# Designing a minibinder against a CENP-V/GFA domain-containing protein

This site on a CENP-V/GFA domain-containing protein poses a mixed chemical problem. Hydrophobic side chains on its strands sit beside loops bearing aromatic rings, charges and exposed backbone. A binder has to cover the greasy surface while giving partners to the polar groups it buries.

Target sequence: MAPKDYTGGCHCGLIRWTARIDLENNPTGKCNCTSCLKTRAWELLVAPSDFALHPSSDPANLTDYTFGSKRVHHLFCKTCGVRSFGRGDLPGWLGEFVAVSVVCLEGVSDAEMAGLEVVFRNGREDRYGEEPAVTGHL

Starting 70-residue minibinder: GLSLVEQMKLAVDAGDVERFRELAKRLKASGSPSVDADLQEVKNYLENRMFYNKKLYKAARRMFRELDAQ

Co-folded model of the target and the binder:
Amino acid sequence: MAPKDYTGGCHCGLIRWTARIDLENNPTGKCNCTSCLKTRAWELLVAPSDFALHPSSDPANLTDYTFGSKRVHHLFCKTCGVRSFGRGDLPGWLGEFVAVSVVCLEGVSDAEMAGLEVVFRNGREDRYGEEPAVTGHL
Amino acid sequence: GLSLVEQMKLAVDAGDVERFRELAKRLKASGSPSVDADLQEVKNYLENRMFYNKKLYKAARRMFRELDAQ
């Protein structure tokens, strides 16, 4: 199976991008850590070389929120507030990545999106390989 | 020769849970002063595969539990 190019972005159209993704083989995830829970994150990770901000999308229209080690950038559209993607560099672990919000992908039907497997991760306890005991609210 | 950590990473990539379990026991019993760092490196590698490779998810989750075993 070959990866495909998807377009996506925020709600108001100021932030648009393309991402090269193999939806059949790239897991999607939901984590119970406080940041992921409050932002309602449902994401998949791609290499930076597989992601491109649309040339018309001005990065100045993104709010960049970081915390802790400041290695992960949570990027929100300044106008509509949607976090359609983020960036991170976690050497020795996840490496360099772009986190793509699954619900912000275009060209994915409701049935196709509903059929994606979700990996639940226990980030609250720093045990990302473990499924949390409670997942119904994620 | 390959280190125990390198052999464990190969077992992860092969989805070979039984080989991984054997290697984890050997690493924990090795007496090496780097055991804690080695176990953390293997844990990071397992989690990486679970973020990036859907085909390995079930095996990787089982291997994650083997790392927690005493």

All structures and binding outcomes here are computed predictions, not measurements. The binder meets the target through helices 3 and 4. Each mutant is built on the running best and compared with it, and its changes carry forward only if it does better.

## Y57I

Y57I, placed in the starting design, shifts predicted binding unfavorably. Isoleucine at this helix 4 position packs on the target's Val119, as tyrosine does. However, binder Lys43 loses its hydrogen bond to the target's Asp126 backbone, and binder Glu47 its bond to Trp93. The smaller, branched side chain may seat the binder differently.

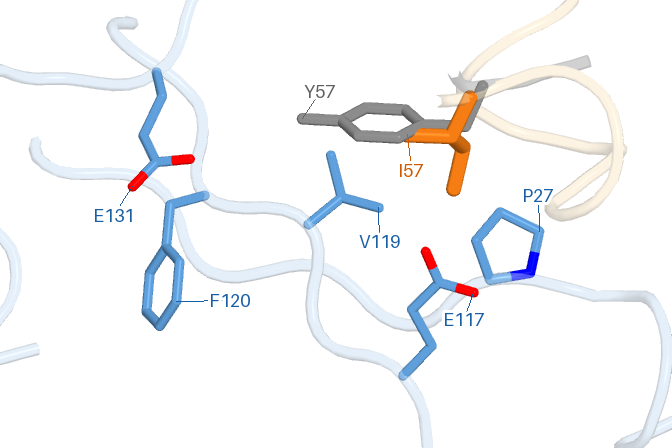
Y57I with target Pro27, Glu117, Val119, Phe120 and Glu131; close-ups show the old side chain gray, the new one orange and target residues blue. Throughout, dashed lines are the polar contacts of just the one model drawn; the text follows the consensus of the predictions, so the two can differ.

## D68M

Carrying D68M, the modelled complex appears more stable than the running best. Near the end of helix 4, a salt bridge to the target's Arg127 gives way to packing against the same residue. An exposed ion pair may be worth less than methionine lying along arginine's long side chain. D68M carries forward.

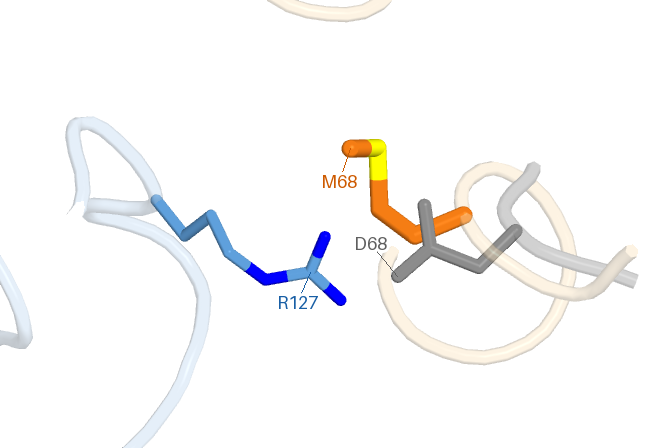
D68M with target Arg127.

## M50D

The predicted interaction of the M50D mutant loses much strength against the running best. Met50, in helix 3, packs on the target's Gly129, while the mutant has no reliable docked structure. A short, charged side chain probably cannot replace methionine's flexible, nonpolar cover.

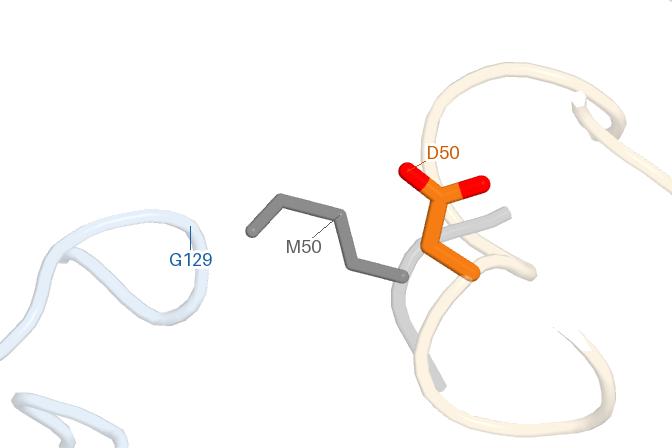
M50D with target Gly129.

## M50E

M50E sends predicted binding sharply down versus the running best. Glutamate is closer to methionine in length, yet the binder's placement is again uncertain. Reach alone seems insufficient against the target's Gly129, which lies in an already acidic loop.

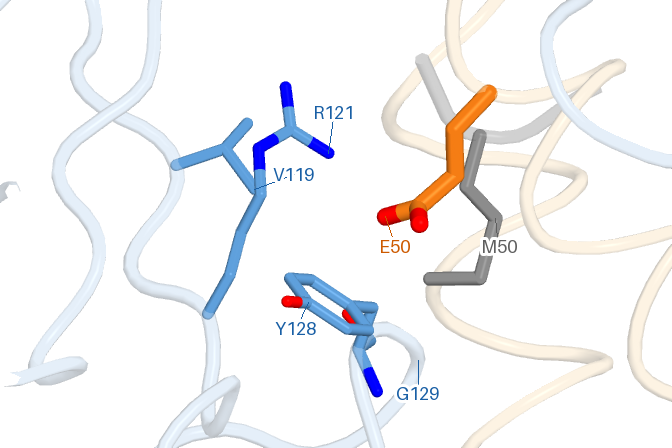
M50E overlaid on the earlier design's pose, with target Val119, Arg121, Tyr128 and Gly129.

## E47I/Y52I

The E47I/Y52I mutant is predicted to perform far worse than the running best, and its pose is unresolved. In helix 3, Glu47 packs and hydrogen-bonds with the target's Trp93 and Tyr128. Tyr52 covers target Leu45 and Leu94 and bonds to the Leu94 backbone. Isoleucine side chains cannot hydrogen-bond, but the blame cannot be divided between the changes.

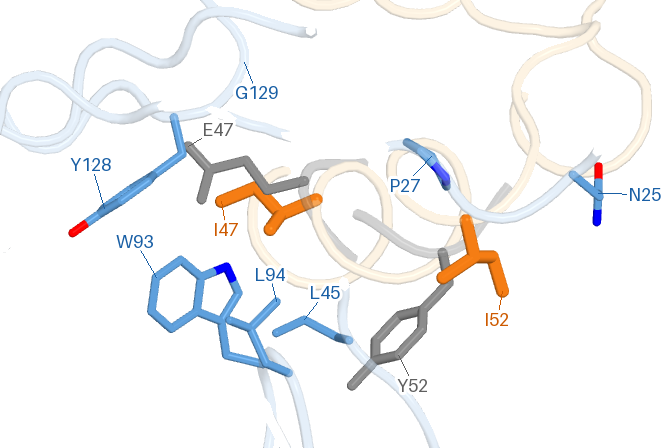
E47I/Y52I overlaid on the earlier design's pose, with target Asn25, Pro27, Leu45, Trp93, Leu94, Tyr128 and Gly129.

## N44W/E47S

N44W/E47S, placed in the running best, shifts predicted binding very unfavorably. Asn44, in helix 3, bonds to the target's Gly92 backbone and rests on Trp93, but the mutant finds no dependable pose. Tryptophan may crowd that loop, serine may fall short of Glu47's partners, or both.

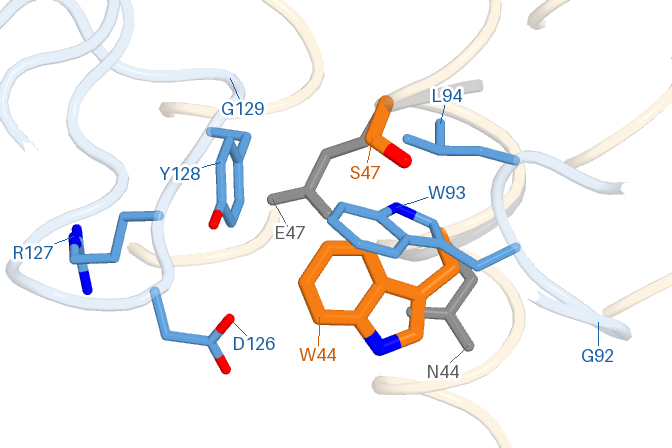
N44W/E47S overlaid on the earlier design's pose, with target Gly92, Trp93, Leu94, Asp126, Arg127, Tyr128 and Gly129.

## E47W/F64Y

With E47W/F64Y, the modelled complex appears far less stable than the running best. Binder Glu47 gives up its carboxylate for a bulky ring. Phe64, which packs from helix 4 on the target's Arg127, Gly129 and Glu130, gains a hydroxyl. The resulting pose is too uncertain to interpret, and this mutant isolates neither change.

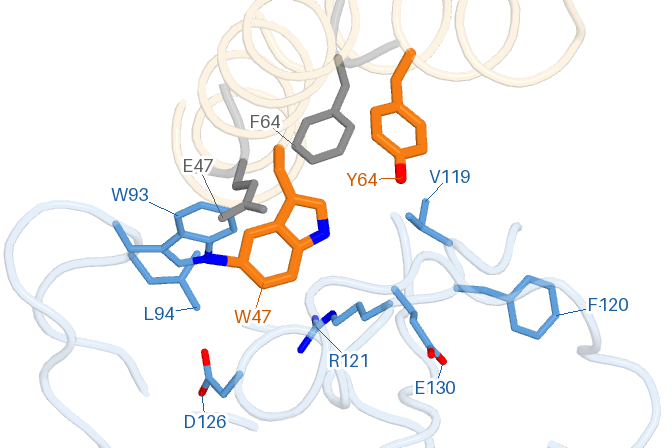
E47W/F64Y with target Trp93, Leu94, Val119, Phe120, Arg121, Asp126 and Glu130.

## F64L

The F64L mutant's computed interaction is much weaker than that of the running best, with no settled binding mode. Leucine remains hydrophobic but lacks phenylalanine's flat face, which plausibly suits the exposed backbone around the target's Gly129.

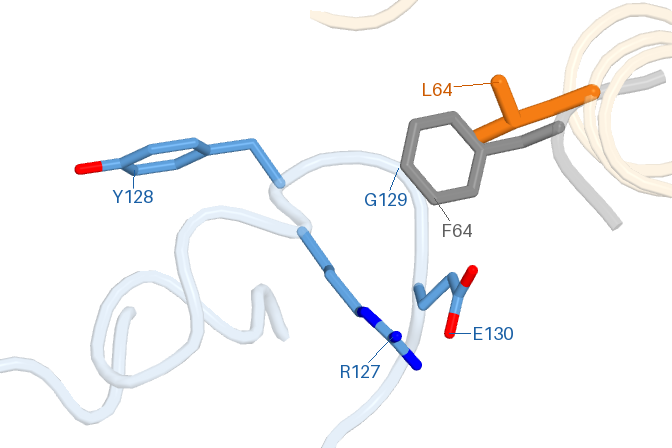
F64L with target Arg127, Tyr128, Gly129 and Glu130.

## K54R

K54R leaves predicted binding about flat versus the running best. At the start of helix 4, arginine keeps lysine's backbone-to-backbone hydrogen bond with the target's Asn25, its packing on Asn25 and Pro27, and its salt bridge to Glu117. Only packing on Glu117 goes. Either long, basic side chain seems to serve, and lysine stays.

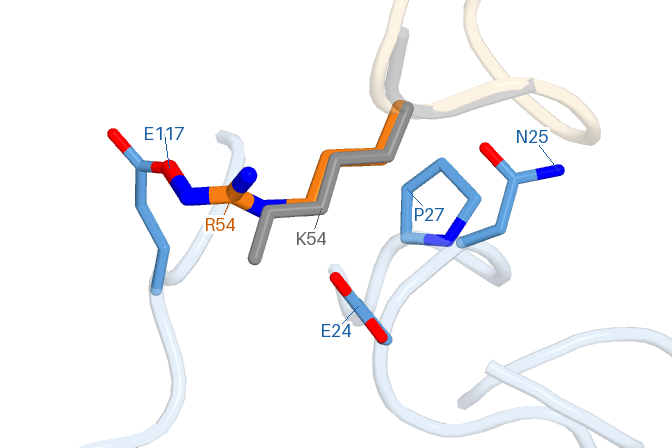
K54R with target Glu24, Asn25, Pro27 and Glu117.

## F51M

Against the target, F51M is expected to perform far worse than the running best. Phe51, in helix 3, packs among the target's Leu45, Leu94, Arg121 and Tyr128. Methionine keeps the other partners but loses Tyr128, suggesting that a ring is needed to span this patch.

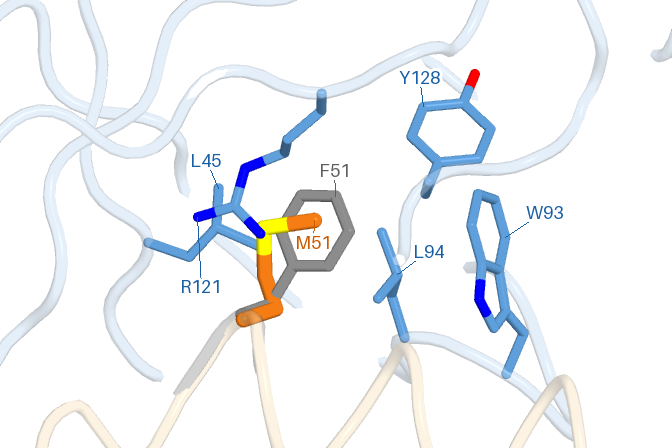
F51M with target Leu45, Trp93, Leu94, Arg121 and Tyr128.

## R61L

Placing R61L in the running best shifts computed binding steeply downward. From helix 4, Arg61 bonds to the target's Phe120 backbone and both packs and pairs its charge with Glu131. Leucine can make neither polar interaction, which may be why the mutant has no trustworthy pose.

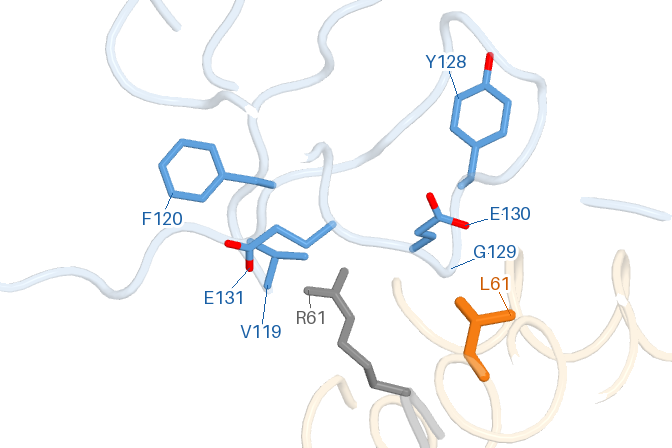
R61L overlaid on the earlier design's pose, with target Val119, Phe120, Tyr128, Gly129, Glu130 and Glu131.

## N53G

Carrying N53G, the predicted complex appears much less stable than the running best. This position, in the loop between helices 3 and 4, only grazes the target's Asn25 and Pro27 before and after, so contacts do not explain the drop. Glycine may leave the turn too flexible.

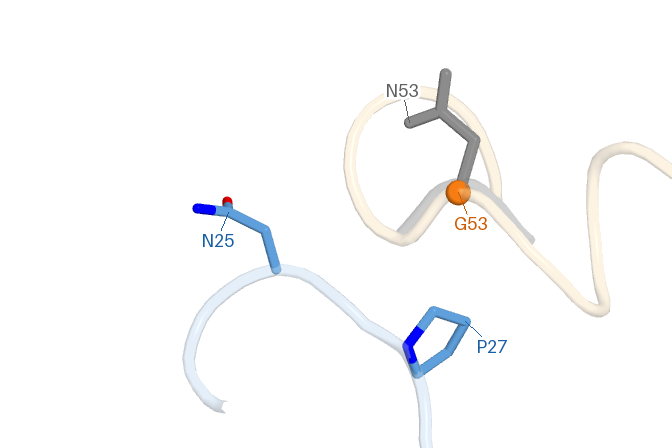
N53G with target Asn25 and Pro27.

## N48Q

The modelled interaction of the N48Q mutant loses a great deal of strength against the running best. Glutamine keeps this helix 3 position's hydrogen bond to the target's Trp93 backbone and adds packing on Trp93 and Leu94. Binder Tyr52, however, stops packing on Leu94. The longer amide may displace a more valuable contact.

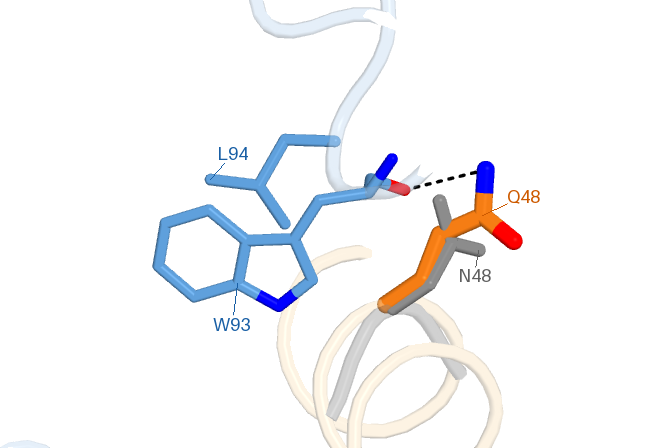
N48Q with target Trp93 and Leu94.

## K54H/F64D

K54H/F64D brings predicted binding far below the running best and leaves the docking uncertain. Histidine is shorter than lysine and mostly neutral, so it probably pairs poorly with the target's Glu117. Aspartate replaces a ring with negative charge near target Glu130. Either change could be responsible.

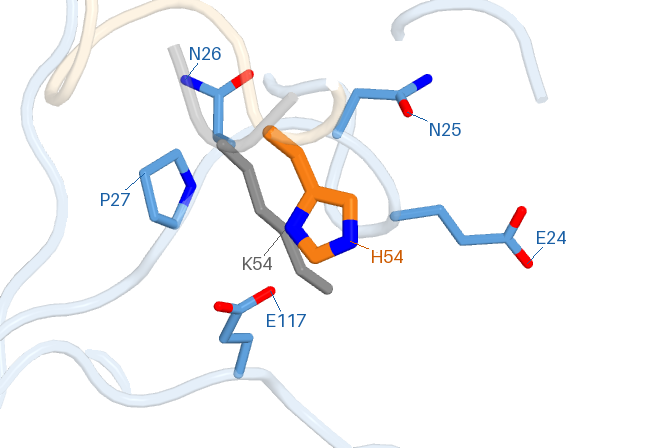
K54H with target Glu24, Asn25, Asn26, Pro27 and Glu117.

## N53S/K58E

The N53S/K58E mutant is predicted to perform better than the running best. Ser53, like asparagine, merely brushes the target's Asn25 and Pro27. In helix 4, Lys58 has no consistent partner, while Glu58 sits near the like charge of target Glu117. Binder Arg61 also loses its Phe120 backbone bond and Glu131 packing. These contacts do not account for the gain, and neither change can take the credit alone. Both carry forward.

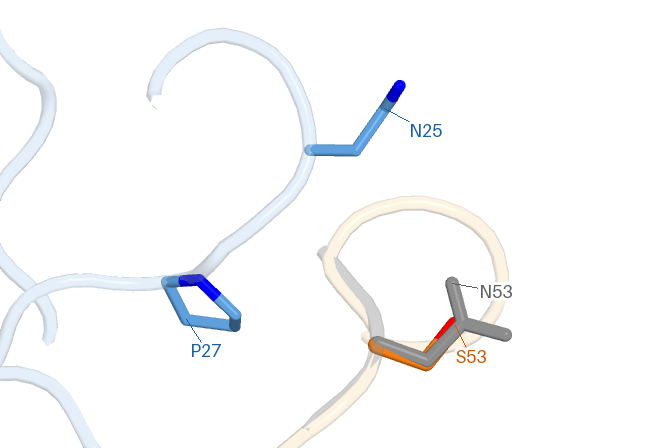
N53S with target Asn25 and Pro27.

## E47D

E47D, introduced into the running best, causes a large unfavorable shift in predicted binding. Aspartate still bonds to and packs on the target's Trp93, but loses the packing and backbone bond with Tyr128. The charge is the same, so glutamate's extra length appears necessary to bridge the two target loops.

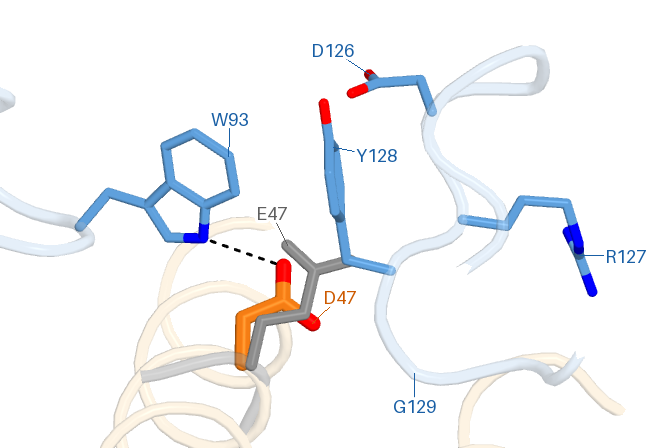
E47D with target Trp93, Asp126, Arg127, Tyr128 and Gly129.

## M50F

With M50F, the computed complex appears far less stable than the running best. Like methionine, phenylalanine packs on the target's Gly129 and bonds through its backbone to Arg121. Binder Lys54, though, trades its salt bridge with target Glu117 for a bond to the Glu24 backbone. The rigid ring may nudge the binder out of place, so hydrophobicity alone seems not to be enough.

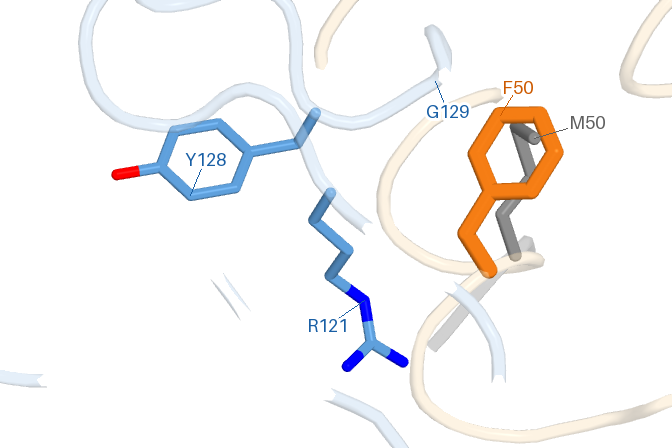
M50F with target Arg121, Tyr128 and Gly129.

## F64Y

The predicted interaction of the F64Y mutant gains strength over the running best. Tyrosine keeps the packing on the target's Arg127 and Gly129, gives up Glu130, and adds hydrogen bonds to the Tyr128 and Gly129 backbone. A ring with a polar tip seems well matched to this loop. F64Y carries forward, and its gain points to E47W as the likelier problem in E47W/F64Y, although the backgrounds differ.

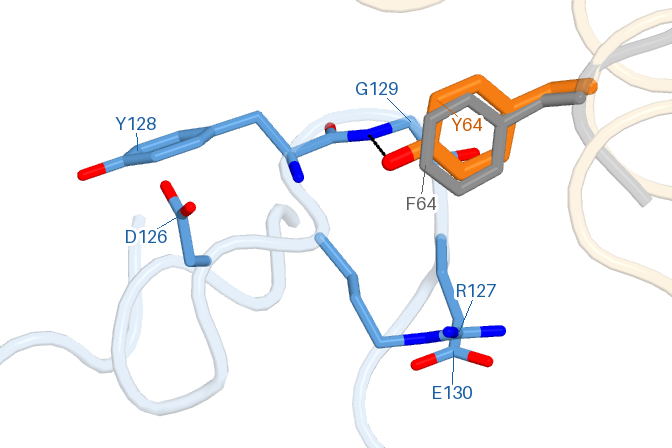
F64Y with target Asp126, Arg127, Tyr128, Gly129 and Glu130.

## N53S/K58E/F64Y/D68M

The overall best combines these changes. It is predicted to bind far better than the starting design, through a confidently modelled interface.

Final sequence: GLSLVEQMKLAVDAGDVERFRELAKRLKASGSPSVDADLQEVKNYLENRMFYSKKLYEAARRMYRELMAQ

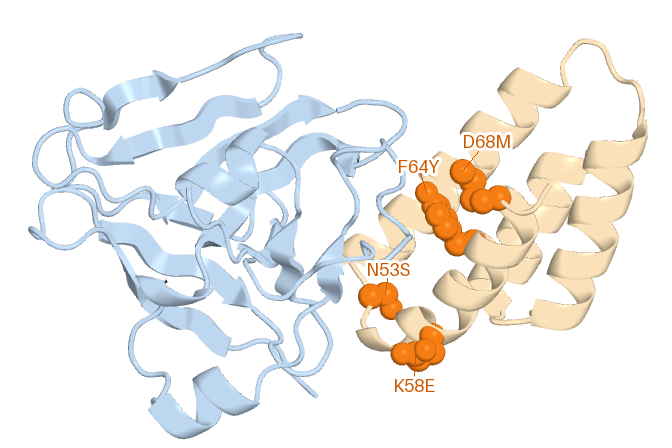
The whole final complex, with the target pale blue, the binder pale orange and side chains that differ from the start as orange spheres.

## What this target wants from a binder

In helix 3, the predictions favor aromatic Phe51 over the target's Leu45, Leu94 and Tyr128, and flexible, neutral Met50 against Gly129. Polar side chains need the proper length: Glu47 to span target Trp93 and Tyr128, and the shorter amide of Asn48 at the Trp93 backbone. Binder Lys43, Asn44 and Tyr52 also make contacts, but none is changed alone.

In helix 4, they favor a long, basic residue at 54, Tyr57 on the target's Val119, and Tyr64 and Met68 along the loop from Arg127 to Gly129. Arginine is preferred to leucine at 61, although its contacts fade in the final model. Ser53 and Glu58 are supported only as a pair.

The predictions argue against acids or phenylalanine at binder position 50, replacing the rings at 51, 57 or 64 with aliphatic chains, shortening 47, lengthening 48, and putting glycine at 53. An added contact is of doubtful value when it costs a neighbor its own.